# Nanobody substitutions against a GIY-YIG nuclease family protein

The target was a bacterial GIY-YIG nuclease family protein.

Target sequence: MSGERTRGVYVLWLEVSGEVRIGRLGRWRLDGGYAYVGSARGPGGFRRLQRHREVAEGRNPTRRWHIDFLLAVGAWRGAFILETDDPRMECRLARALAERLPPAIPRFGSSDCRCPTHLFAVPDVARFHRLIVELGLRPF

Starting nanobody, numbered sequentially: QVQLVESGGALVQPGGSLRLSCAASGFTVSNNAMRWYRQAPGKEREWVAGMNRILGSISYEDSVKGRFTISRDDARNTVYLQMNSLKPEDTAVYYCNVMMEGEYWGQGTQVTVSS

The predicted pose of the binder on its target:
Amino acid sequence: MSGERTRGVYVLWLEVSGEVRIGRLGRWRLDGGYAYVGSARGPGGFRRLQRHREVAEGRNPTRRWHIDFLLAVGAWRGAFILETDDPRMECRLARALAERLPPAIPRFGSSDCRCPTHLFAVPDVARFHRLIVELGLRPF
Amino acid sequence: QVQLVESGGALVQPGGSLRLSCAASGFTVSNNAMRWYRQAPGKEREWVAGMNRILGSISYEDSVKGRFTISRDDARNTVYLQMNSLKPEDTAVYYCNVMMEGEYWGQGTQVTVSS
Repeated sequence: MSGERTRGVYVLWLEVSGEVRIGRLGRWRLDGGYAYVGSARGPGGFRRLQRHREVAEGRNPTRRWHIDFLLAVGAWRGAFILETDDPRMECRLARALAERLPPAIPRFGSSDCRCPTHLFAVPDVARFHRLIVELGLRPF
Repeated sequence: QVQLVESGGALVQPGGSLRLSCAASGFTVSNNAMRWYRQAPGKEREWVAGMNRILGSISYEDSVKGRFTISRDDARNTVYLQMNSLKPEDTAVYYCNVMMEGEYWGQGTQVTVSS
């Protein structure tokens, strides 16, 4: 469908259970589904999602970003994309999720945004899927 | 029942223009993210343009930016793709798409750019 080098923003959906150390954010107890907002604005575009999948599957030992620590211990549930060349869309997407989903870990992945976090809890799978559709994202 | 019907495809000369239409039924185009894709022979389907009113996004693939314009007519529940400065590499079947409870596609409309 969309090429892997197509650019845009995404939501990762993970299942995480247990205590996780997330770089300088410290230790956090997580239990359930989580949604992470990120961007794929570089020349590789959505190939970044393949890199994230490799971390989640244990084929990439890199622990550079906050999301890497969750990917390493969590179960990959999926990724959803919005193709865009708008540099503001990551923050806009995160704000839209914040209106509907509980925040999970303060300041997670949000250095370029005034949002408190880019990581949200997903307590209700059906409601989460409806939100993804309402926001116009599609499966990767 | 969700349905998308593309029309407006034609044979045109390089440098020409076309406007494609995607008539929608079973949902309201203004409430959903609408996308145009294209598929050239022997190639994968590729994203061309998107309009997402909820997130306030109008976006284009690099190779069509500045030449193609996506728009909509809410009264007719229709999405358009205005294609200017057409090139032979724009030759493809063009599809519109919406993601709701599942992914929906139209039947496509053929655009051929050739002298």

All structures and binding effects described here were computed, and none were measured.

## Candidate 1: Ile54Lys + Leu55Tyr

In the binder's CDR2, Ile54 grazed target Glu134 and Leu135. Leu55 packed against target Met89, Leu93 and Leu135, and its backbone hydrogen-bonded to target Arg92. The candidate was predicted to bind far more poorly than the starting design, which remained the template, the best design so far. No reliable pose emerged. Tyrosine may have been too bulky for that hydrophobic patch, though the lysine could also have been responsible.

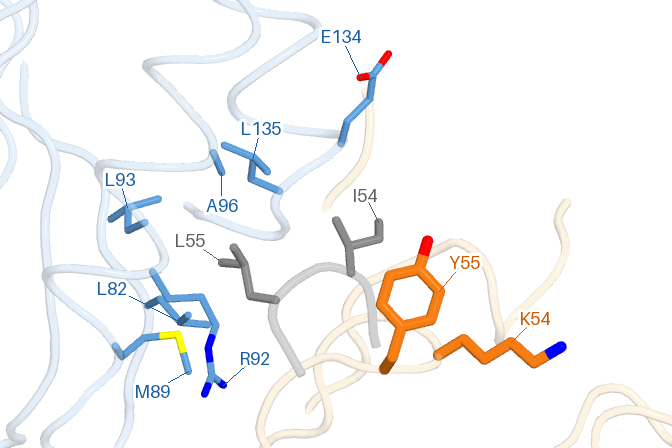
Leu55Tyr and Ile54Lys overlaid on the earlier pose near target Met89, Arg92, Leu93 and Leu135, with old side chains gray, new ones orange and target residues blue. Here and below, any dashes link polar atoms that lie close in one sampled model; the discussion ignores those that don't recur across predictions.

## Candidate 2: Asn52Tyr + Met100Leu

Binder Asn52, in CDR2, hydrogen-bonded to the backbone of target Leu135, while Met100, in CDR3, only brushed target Val133. The pair was predicted to strongly favor complex formation, and this became the template. Tyr52 packed against target Leu82 and Glu83 and hydrogen-bonded to the Glu83 backbone, whereas Leu100 stayed peripheral. An aromatic ring reaching the target's strand was the likelier source of the gain, although neither substitution was tested alone.

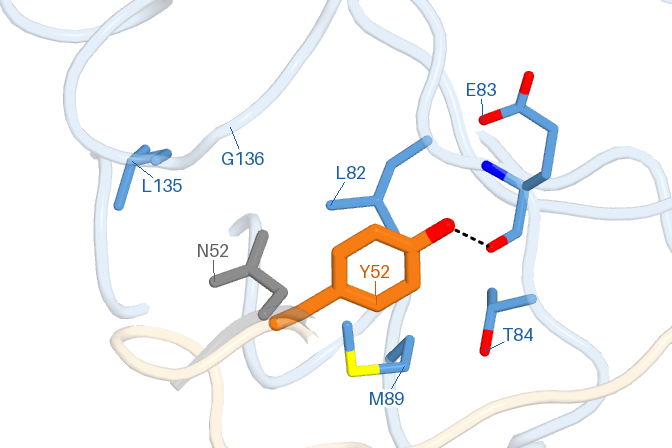
Asn52Tyr with target Leu82, Glu83 and Leu135.

## Candidate 3: Tyr52Arg + Gly56Phe

Binder Tyr52 lay against target Leu82 and Glu83, and the backbone of Gly56 hydrogen-bonded to target Arg92. The substitutions appeared highly detrimental to predicted binding and were dropped. The complex could not be modelled with confidence. Arginine may have been a poor stand-in for the ring, or phenylalanine may have crowded the loop.

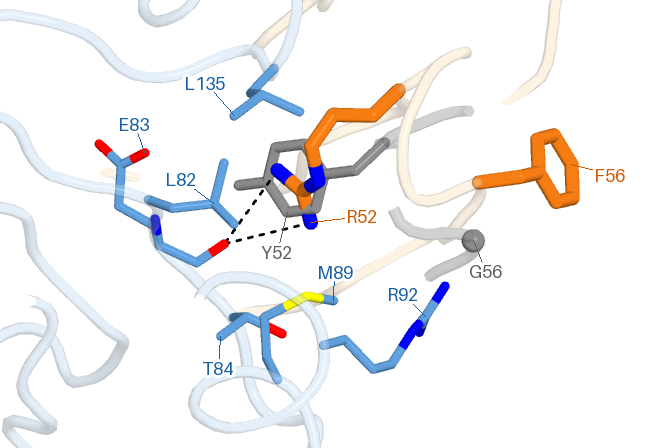
Tyr52Arg and Gly56Phe with target Leu82, Glu83 and Arg92.

## Candidate 4: Asn32Leu + Tyr52Asn + Gly56Asp + Met99Gln

Binder Asn32, in CDR1, had no steady contact. Tyr52 held the target's strand, Gly56 bonded to target Arg92, and Met99, in CDR3, packed on target Val133 and Pro139. The result was a poorer predicted binder than the template and was not kept. Asn52 returned to the target's Leu135 backbone, Gln99 packed on target Arg138 instead, Asp56 kept the backbone bond, and Leu32 stayed clear. Lost hydrophobic packing at 52 and 99 was a plausible cause.

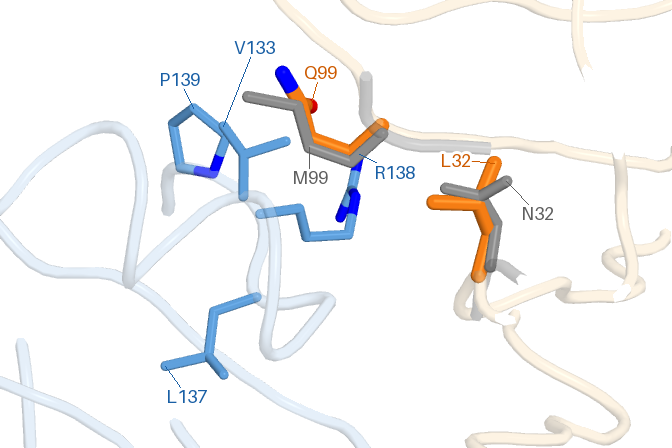
Met99Gln and Asn32Leu, with target Val133, Arg138 and Pro139.

## Candidate 5: Tyr52His + Ser59Phe

Binder Tyr52 contacted target Leu82 and Glu83, and Ser59, also in CDR2, packed against and hydrogen-bonded to target Thr84. The changes were predicted to strongly disfavor complex formation, so the template stood. With no dependable pose, the cause was uncertain, but histidine has less reach than tyrosine, and phenylalanine replaces a small hydroxyl-bearing side chain with nonpolar bulk.

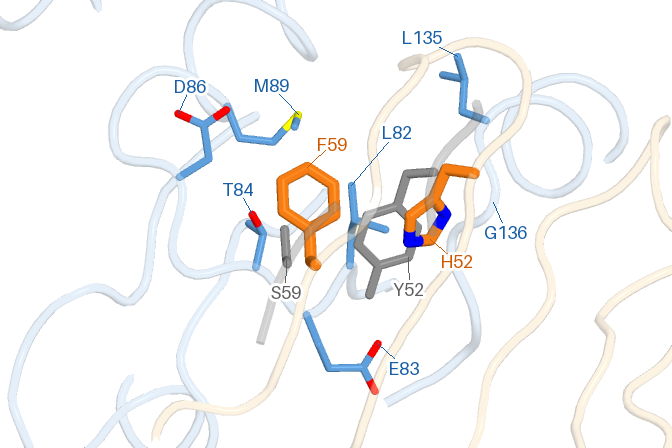
Ser59Phe and Tyr52His with target Leu82, Glu83 and Thr84.

## Candidate 6: Ala33Ser + Arg35Trp + Tyr52Arg + Ser59Arg

In the binder's CDR1, Ala33 rested on target Gly136. Arg35 formed a salt bridge with target Glu83, bonded to the target backbone at Ile81 and Gly136, and packed on target Arg138. Tyr52 and Ser59 together covered target Leu82 through Thr84. In the prediction, the set appeared very harmful to binding and was discarded. No credible pose was found, perhaps because several anchors were removed at once.

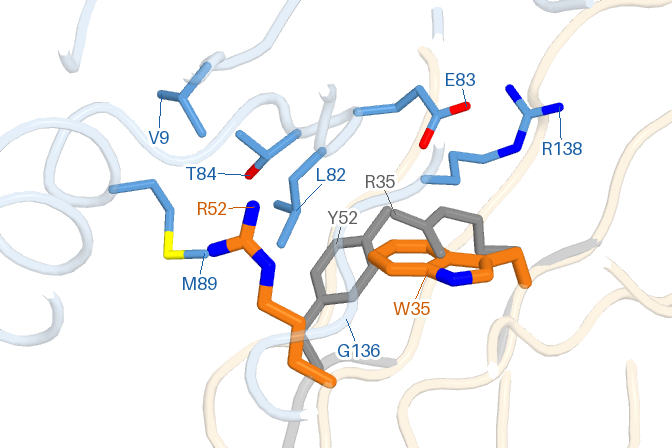
Arg35Trp and Tyr52Arg overlaid on the earlier pose near target Leu82, Glu83, Gly136 and Arg138.

## Candidate 7: Leu55Thr + Met99Leu

Binder Leu55 sat among target Met89, Leu93 and Leu135, and Met99 lay on target Val133 and Pro139. This candidate was expected to be a much poorer binder than the template and was set aside. Its placement was unresolved. Threonine probably covered too little of the hydrophobic patch, and branched leucine may not have fitted where flexible methionine did.

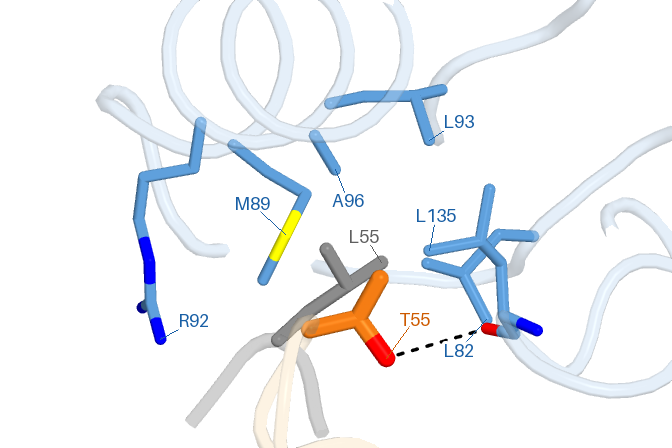
Leu55Thr with target Met89, Leu93 and Leu135.

## Candidate 8: Arg35Tyr + Ile54Phe

Binder Arg35 linked target Glu83 with the Ile81 and Gly136 backbones, while Ile54 skimmed target Glu134 and Leu135. Modelling indicated that the pair strongly disfavored complex formation, and it was not carried forward. No trustworthy pose resulted. Tyrosine cannot form arginine's salt bridge, a likely cost regardless of what Phe54 did.

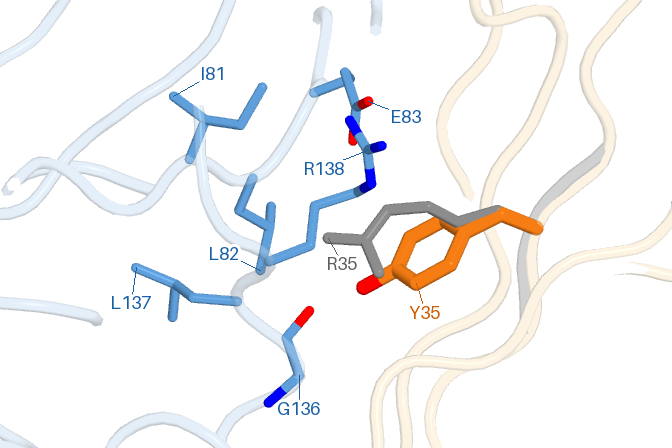
Arg35Tyr overlaid on the earlier pose near target Ile81, Glu83, Gly136 and Arg138.

## Candidate 9: Ser57Asp + Ser59Ile

Binder Ser57, in CDR2, hydrogen-bonded to target Asp86 and packed on target Met89, and Ser59 bonded to target Thr84. The substitutions appeared severely detrimental to modelled binding and were rejected.

Asp57 placed a negative charge beside target Asp86, and Ile59 touched Thr84 without bonding to it. Binder Tyr52, Gly56 and Tyr60 lost their hydrogen bonds to target Glu83, Arg92 and Asp85, respectively. Binder Leu55 gained packing on target Leu82, but binder Glu44 approached the like-charged target Glu4. Repulsion and the missing hydroxyls probably unsettled the loop.

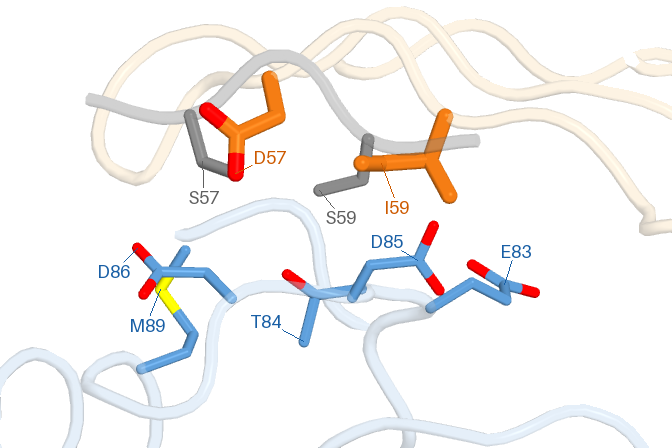
Ser59Ile and Ser57Asp with target Thr84, Asp85, Asp86 and Met89.

## Candidate 10: Arg35Lys + Ile54Leu + Ser59Thr + Leu100Tyr

Binder Arg35 paired with target Glu83, and Ser59 bonded to target Thr84. Ile54 lightly touched target Glu134 and Leu135, as Leu100 did target Val133. The candidate was predicted to bind far less well than the template, which was retained. Although most of the changes were conservative, no convincing pose remained. Lysine keeps the charge but lacks arginine's broad hydrogen-bonding head, one possible explanation among several.

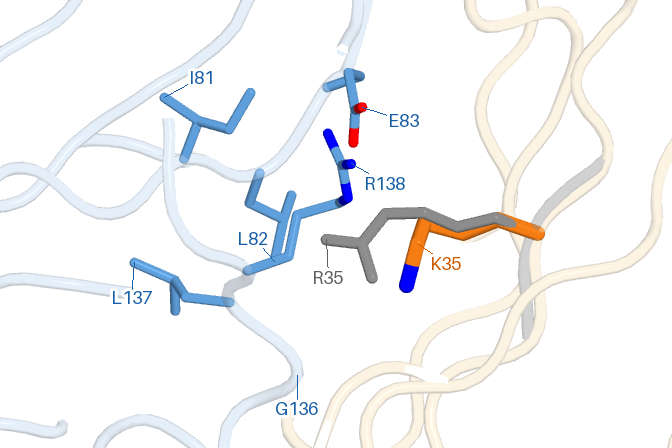
Arg35Lys overlaid on the earlier pose near target Ile81, Glu83 and Gly136.

## Candidate 11: Tyr52Asp + Leu55Pro

Binder Tyr52 packed on target Leu82 and Glu83, and Leu55 met the target's helical patch around Met89 and Leu93. The pair was computed to weigh heavily against complex formation and was dropped. The binder could not be placed reliably. Aspartate would bring a like charge toward target Glu83, and proline could distort the backbone that bonded to target Arg92.

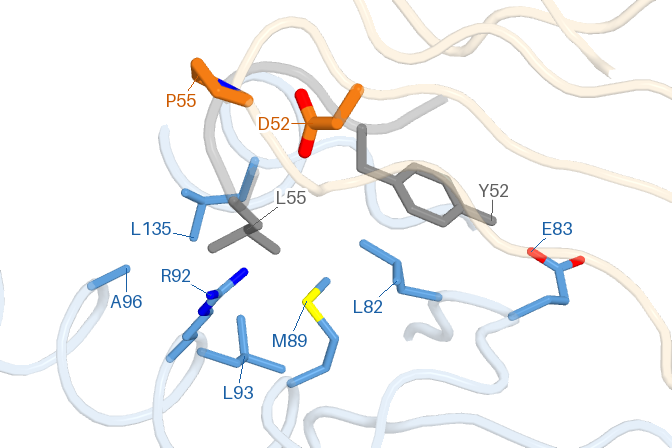
Leu55Pro and Tyr52Asp overlaid on the earlier pose near target Glu83, Met89, Arg92 and Leu93.

## Candidate 12: Asn31Arg + Gly56Asp

Binder Asn31, in CDR1, made no lasting contact, and Gly56 bonded through its backbone to target Arg92. The substitutions appeared beneficial to predicted binding, and the candidate became the template. Arg31 remained off the target and Asp56 kept the same bond, so the contacts did not explain the gain. A negative charge near Arg92 might have helped, but no salt bridge was seen, and Asp56 had also been part of the poorer candidate 4.

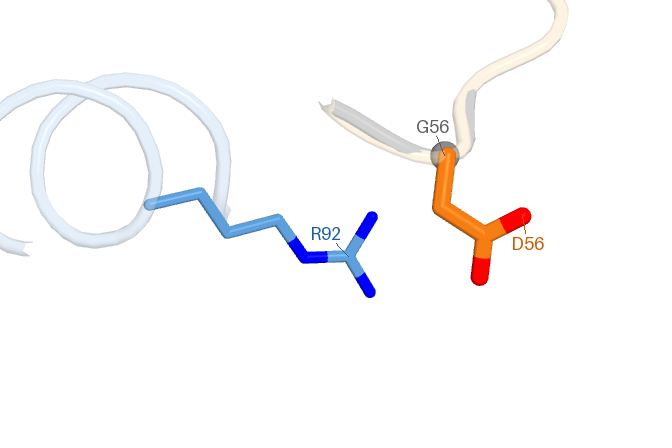
Gly56Asp with target Arg92.

## Candidate 13: Asn32Leu + Gly102Arg

Neither binder Asn32, in CDR1, nor Gly102, in CDR3, touched the target consistently. The candidate was predicted to bind about as well as the template, which stayed in place. Neither new side chain engaged the target, consistent with both positions lying outside the interface.

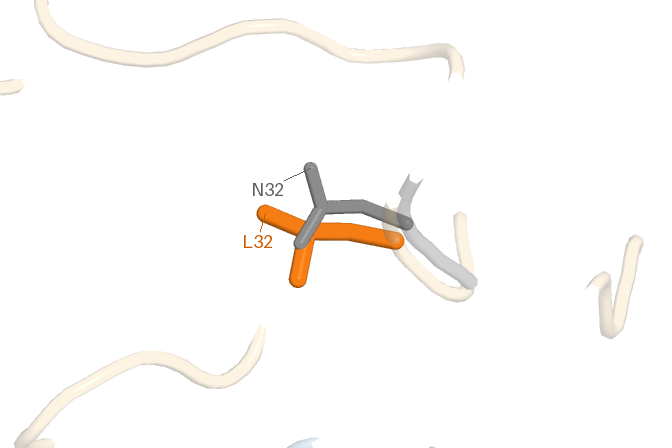
Asn32Leu, with no target residue near enough to be drawn.

## Candidate 14: Arg35Tyr + Ile54Tyr

Binder Arg35 contacted target Glu83, Gly136 and Arg138, and Ile54 now packed on target Glu134 and Leu135. The pair was predicted to sharply disfavor complex formation and was not adopted. As in candidate 8, no secure pose emerged. Both candidates removed the salt bridge and put a ring at 54, so those effects could not be separated.

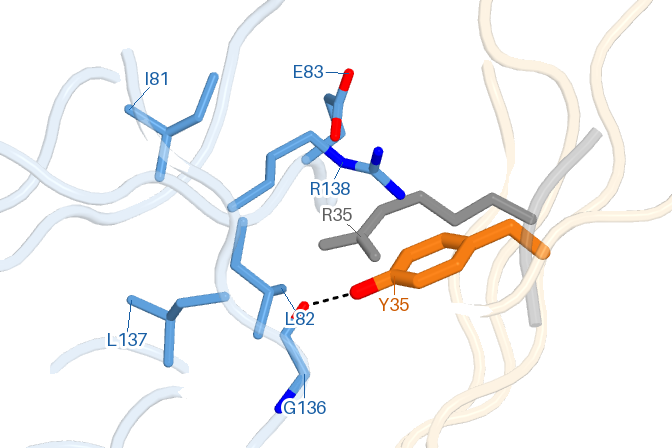
Arg35Tyr with target Glu83, Gly136 and Arg138.

## Candidate 15: Ser57Arg + Met99Thr

Binder Ser57 contacted target Asp86 and Met89, and Met99 packed on target Pro139. The changes appeared detrimental to computed binding, leaving the template unchanged.

Despite its complementary charge, Arg57 formed no steady contact with target Asp86, and Thr99 packed on target Arg138 instead of Pro139. Binder Arg35, Tyr52 and Glu103 gained contacts, but Trp47 lost its packing on target Thr84, and Asp56 and Tyr60 lost their backbone bonds. Position 57 seemed to need a short hydrogen-bonding group more than an opposite charge.

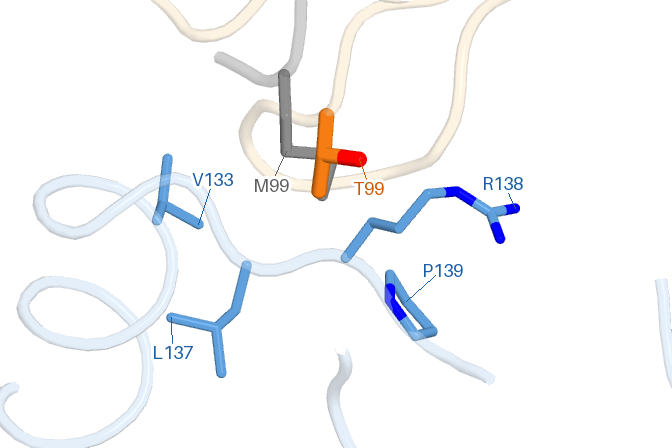
Met99Thr with target Val133, Arg138 and Pro139.

## Candidate 16: Asn32Leu + Arg53Pro + Ile54Ala + Gly102Arg

Of these binder residues, only Ile54 had steady contacts, with target Glu134 and Leu135. The candidate was a better predicted binder than the template and replaced it.

Ala54 packed on target Leu135 alone, and the other new residues stayed off the target. Elsewhere, binder Tyr37, Met99 and Glu103 gained packing on target Glu83, Val133 and Pro139, respectively. Because Asn32Leu + Gly102Arg had made little difference on the same template, the CDR2 pair probably mattered more. Proline may have stiffened the loop while the smaller alanine let it settle.

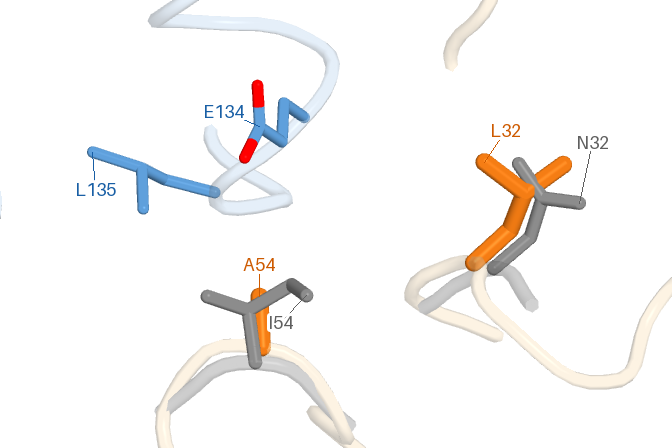
Ile54Ala and Asn32Leu, with target Glu134 and Leu135.

## Candidate 17: Ser59Thr + Met99Ile

Binder Ser59 bonded to target Thr84, and Met99 spanned target Val133, Arg138 and Pro139. The pair was predicted to strongly disfavor complex formation and was discarded.

Thr59 kept the Thr84 contacts and added hydrogen bonds to target Asp85, but Ile99 retained only target Arg138. Binder Trp47, Tyr52 and Leu55 each lost some packing, and binder Asp62 came near the like-charged target Asp85. The extra bonds apparently did not offset the poorer fit of one or both branched side chains.

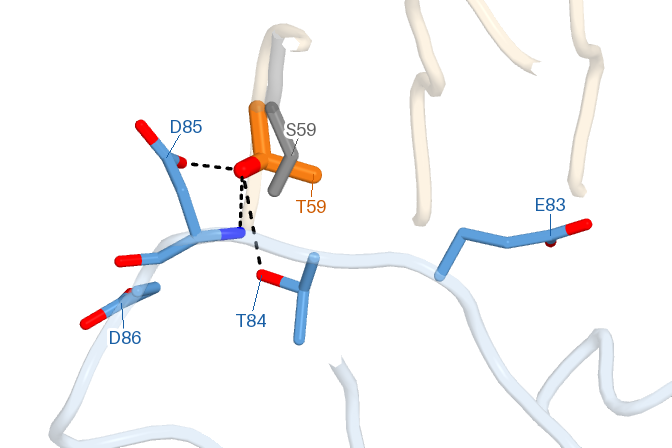
Ser59Thr with target Thr84 and Asp85.

## Candidate 18: Ser30Gly + Leu32Ser + Pro53Ile + Ala54Gly

Binder Ser30, Leu32 and Pro53 had no steady contacts, while Ala54 packed on target Leu135. The set appeared unfavorable to predicted binding and was not kept. Gly54 only grazed target Glu134 and Leu135, the other new residues stayed clear, and the packing that binder Tyr37, Met99 and Glu103 had gained in candidate 16 disappeared. Removing proline and adding glycines may have loosened the loops.

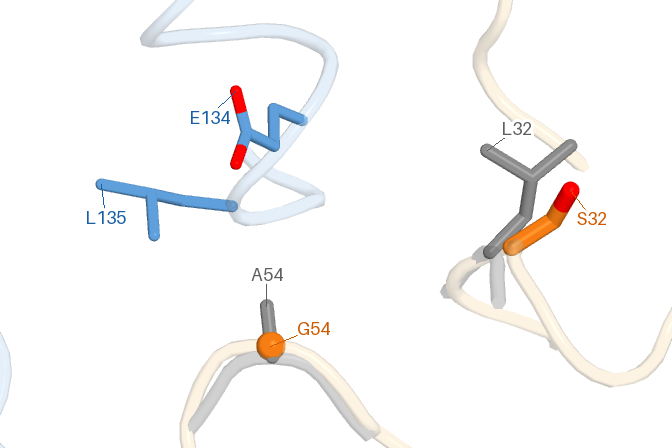
Ala54Gly and Leu32Ser, with target Glu134 and Leu135.

## The final design and what the target favored

Candidate 16 was the best overall, with a confidently modelled interface and far better predicted binding than the start. It carried Asn31Arg + Asn32Leu + Asn52Tyr + Arg53Pro + Ile54Ala + Gly56Asp + Met100Leu + Gly102Arg.

Final sequence: QVQLVESGGALVQPGGSLRLSCAASGFTVSRLAMRWYRQAPGKEREWVAGMYPALDSISYEDSVKGRFTISRDDARNTVYLQMNSLKPEDTAVYYCNVMLEREYWGQGTQVTVSS

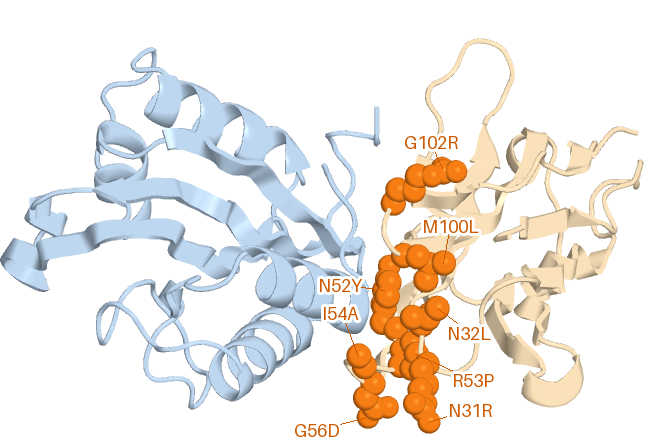
The final complex, with the target pale blue, the binder pale orange and side chains that differ from the start as orange spheres.

Every candidate combined substitutions, so preferences at single positions were inferred. Around target Leu82 and Glu83, the predictions favored arginine at binder 35 for its salt bridge and backbone bonding, and tyrosine at 52 for ring packing with a hydrogen bond. The binder's unvaried framework supported them: Tyr37 and Trp47 met target Glu83, while Asp62 and Lys65 paired with target Arg7 and Asp85.

The target's hydrophobic helical surface favored leucine at binder 55, against Met89 and Leu93, and a small alanine at 54, against Leu135, preceded by proline. Aspartate suited binder 56, whose backbone bonded to target Arg92. The target's Thr84 to Asp86 loop favored small serines at binder 57 and 59. Target Val133, Arg138 and Pro139 favored flexible methionine at binder 99, with binder Glu103 pairing with Arg138.

The predictions argued against replacing binder Arg35, Tyr52 or Leu55, placing negative charge beside target Asp86, enlarging either serine, or putting shorter, branched or polar side chains at binder 99.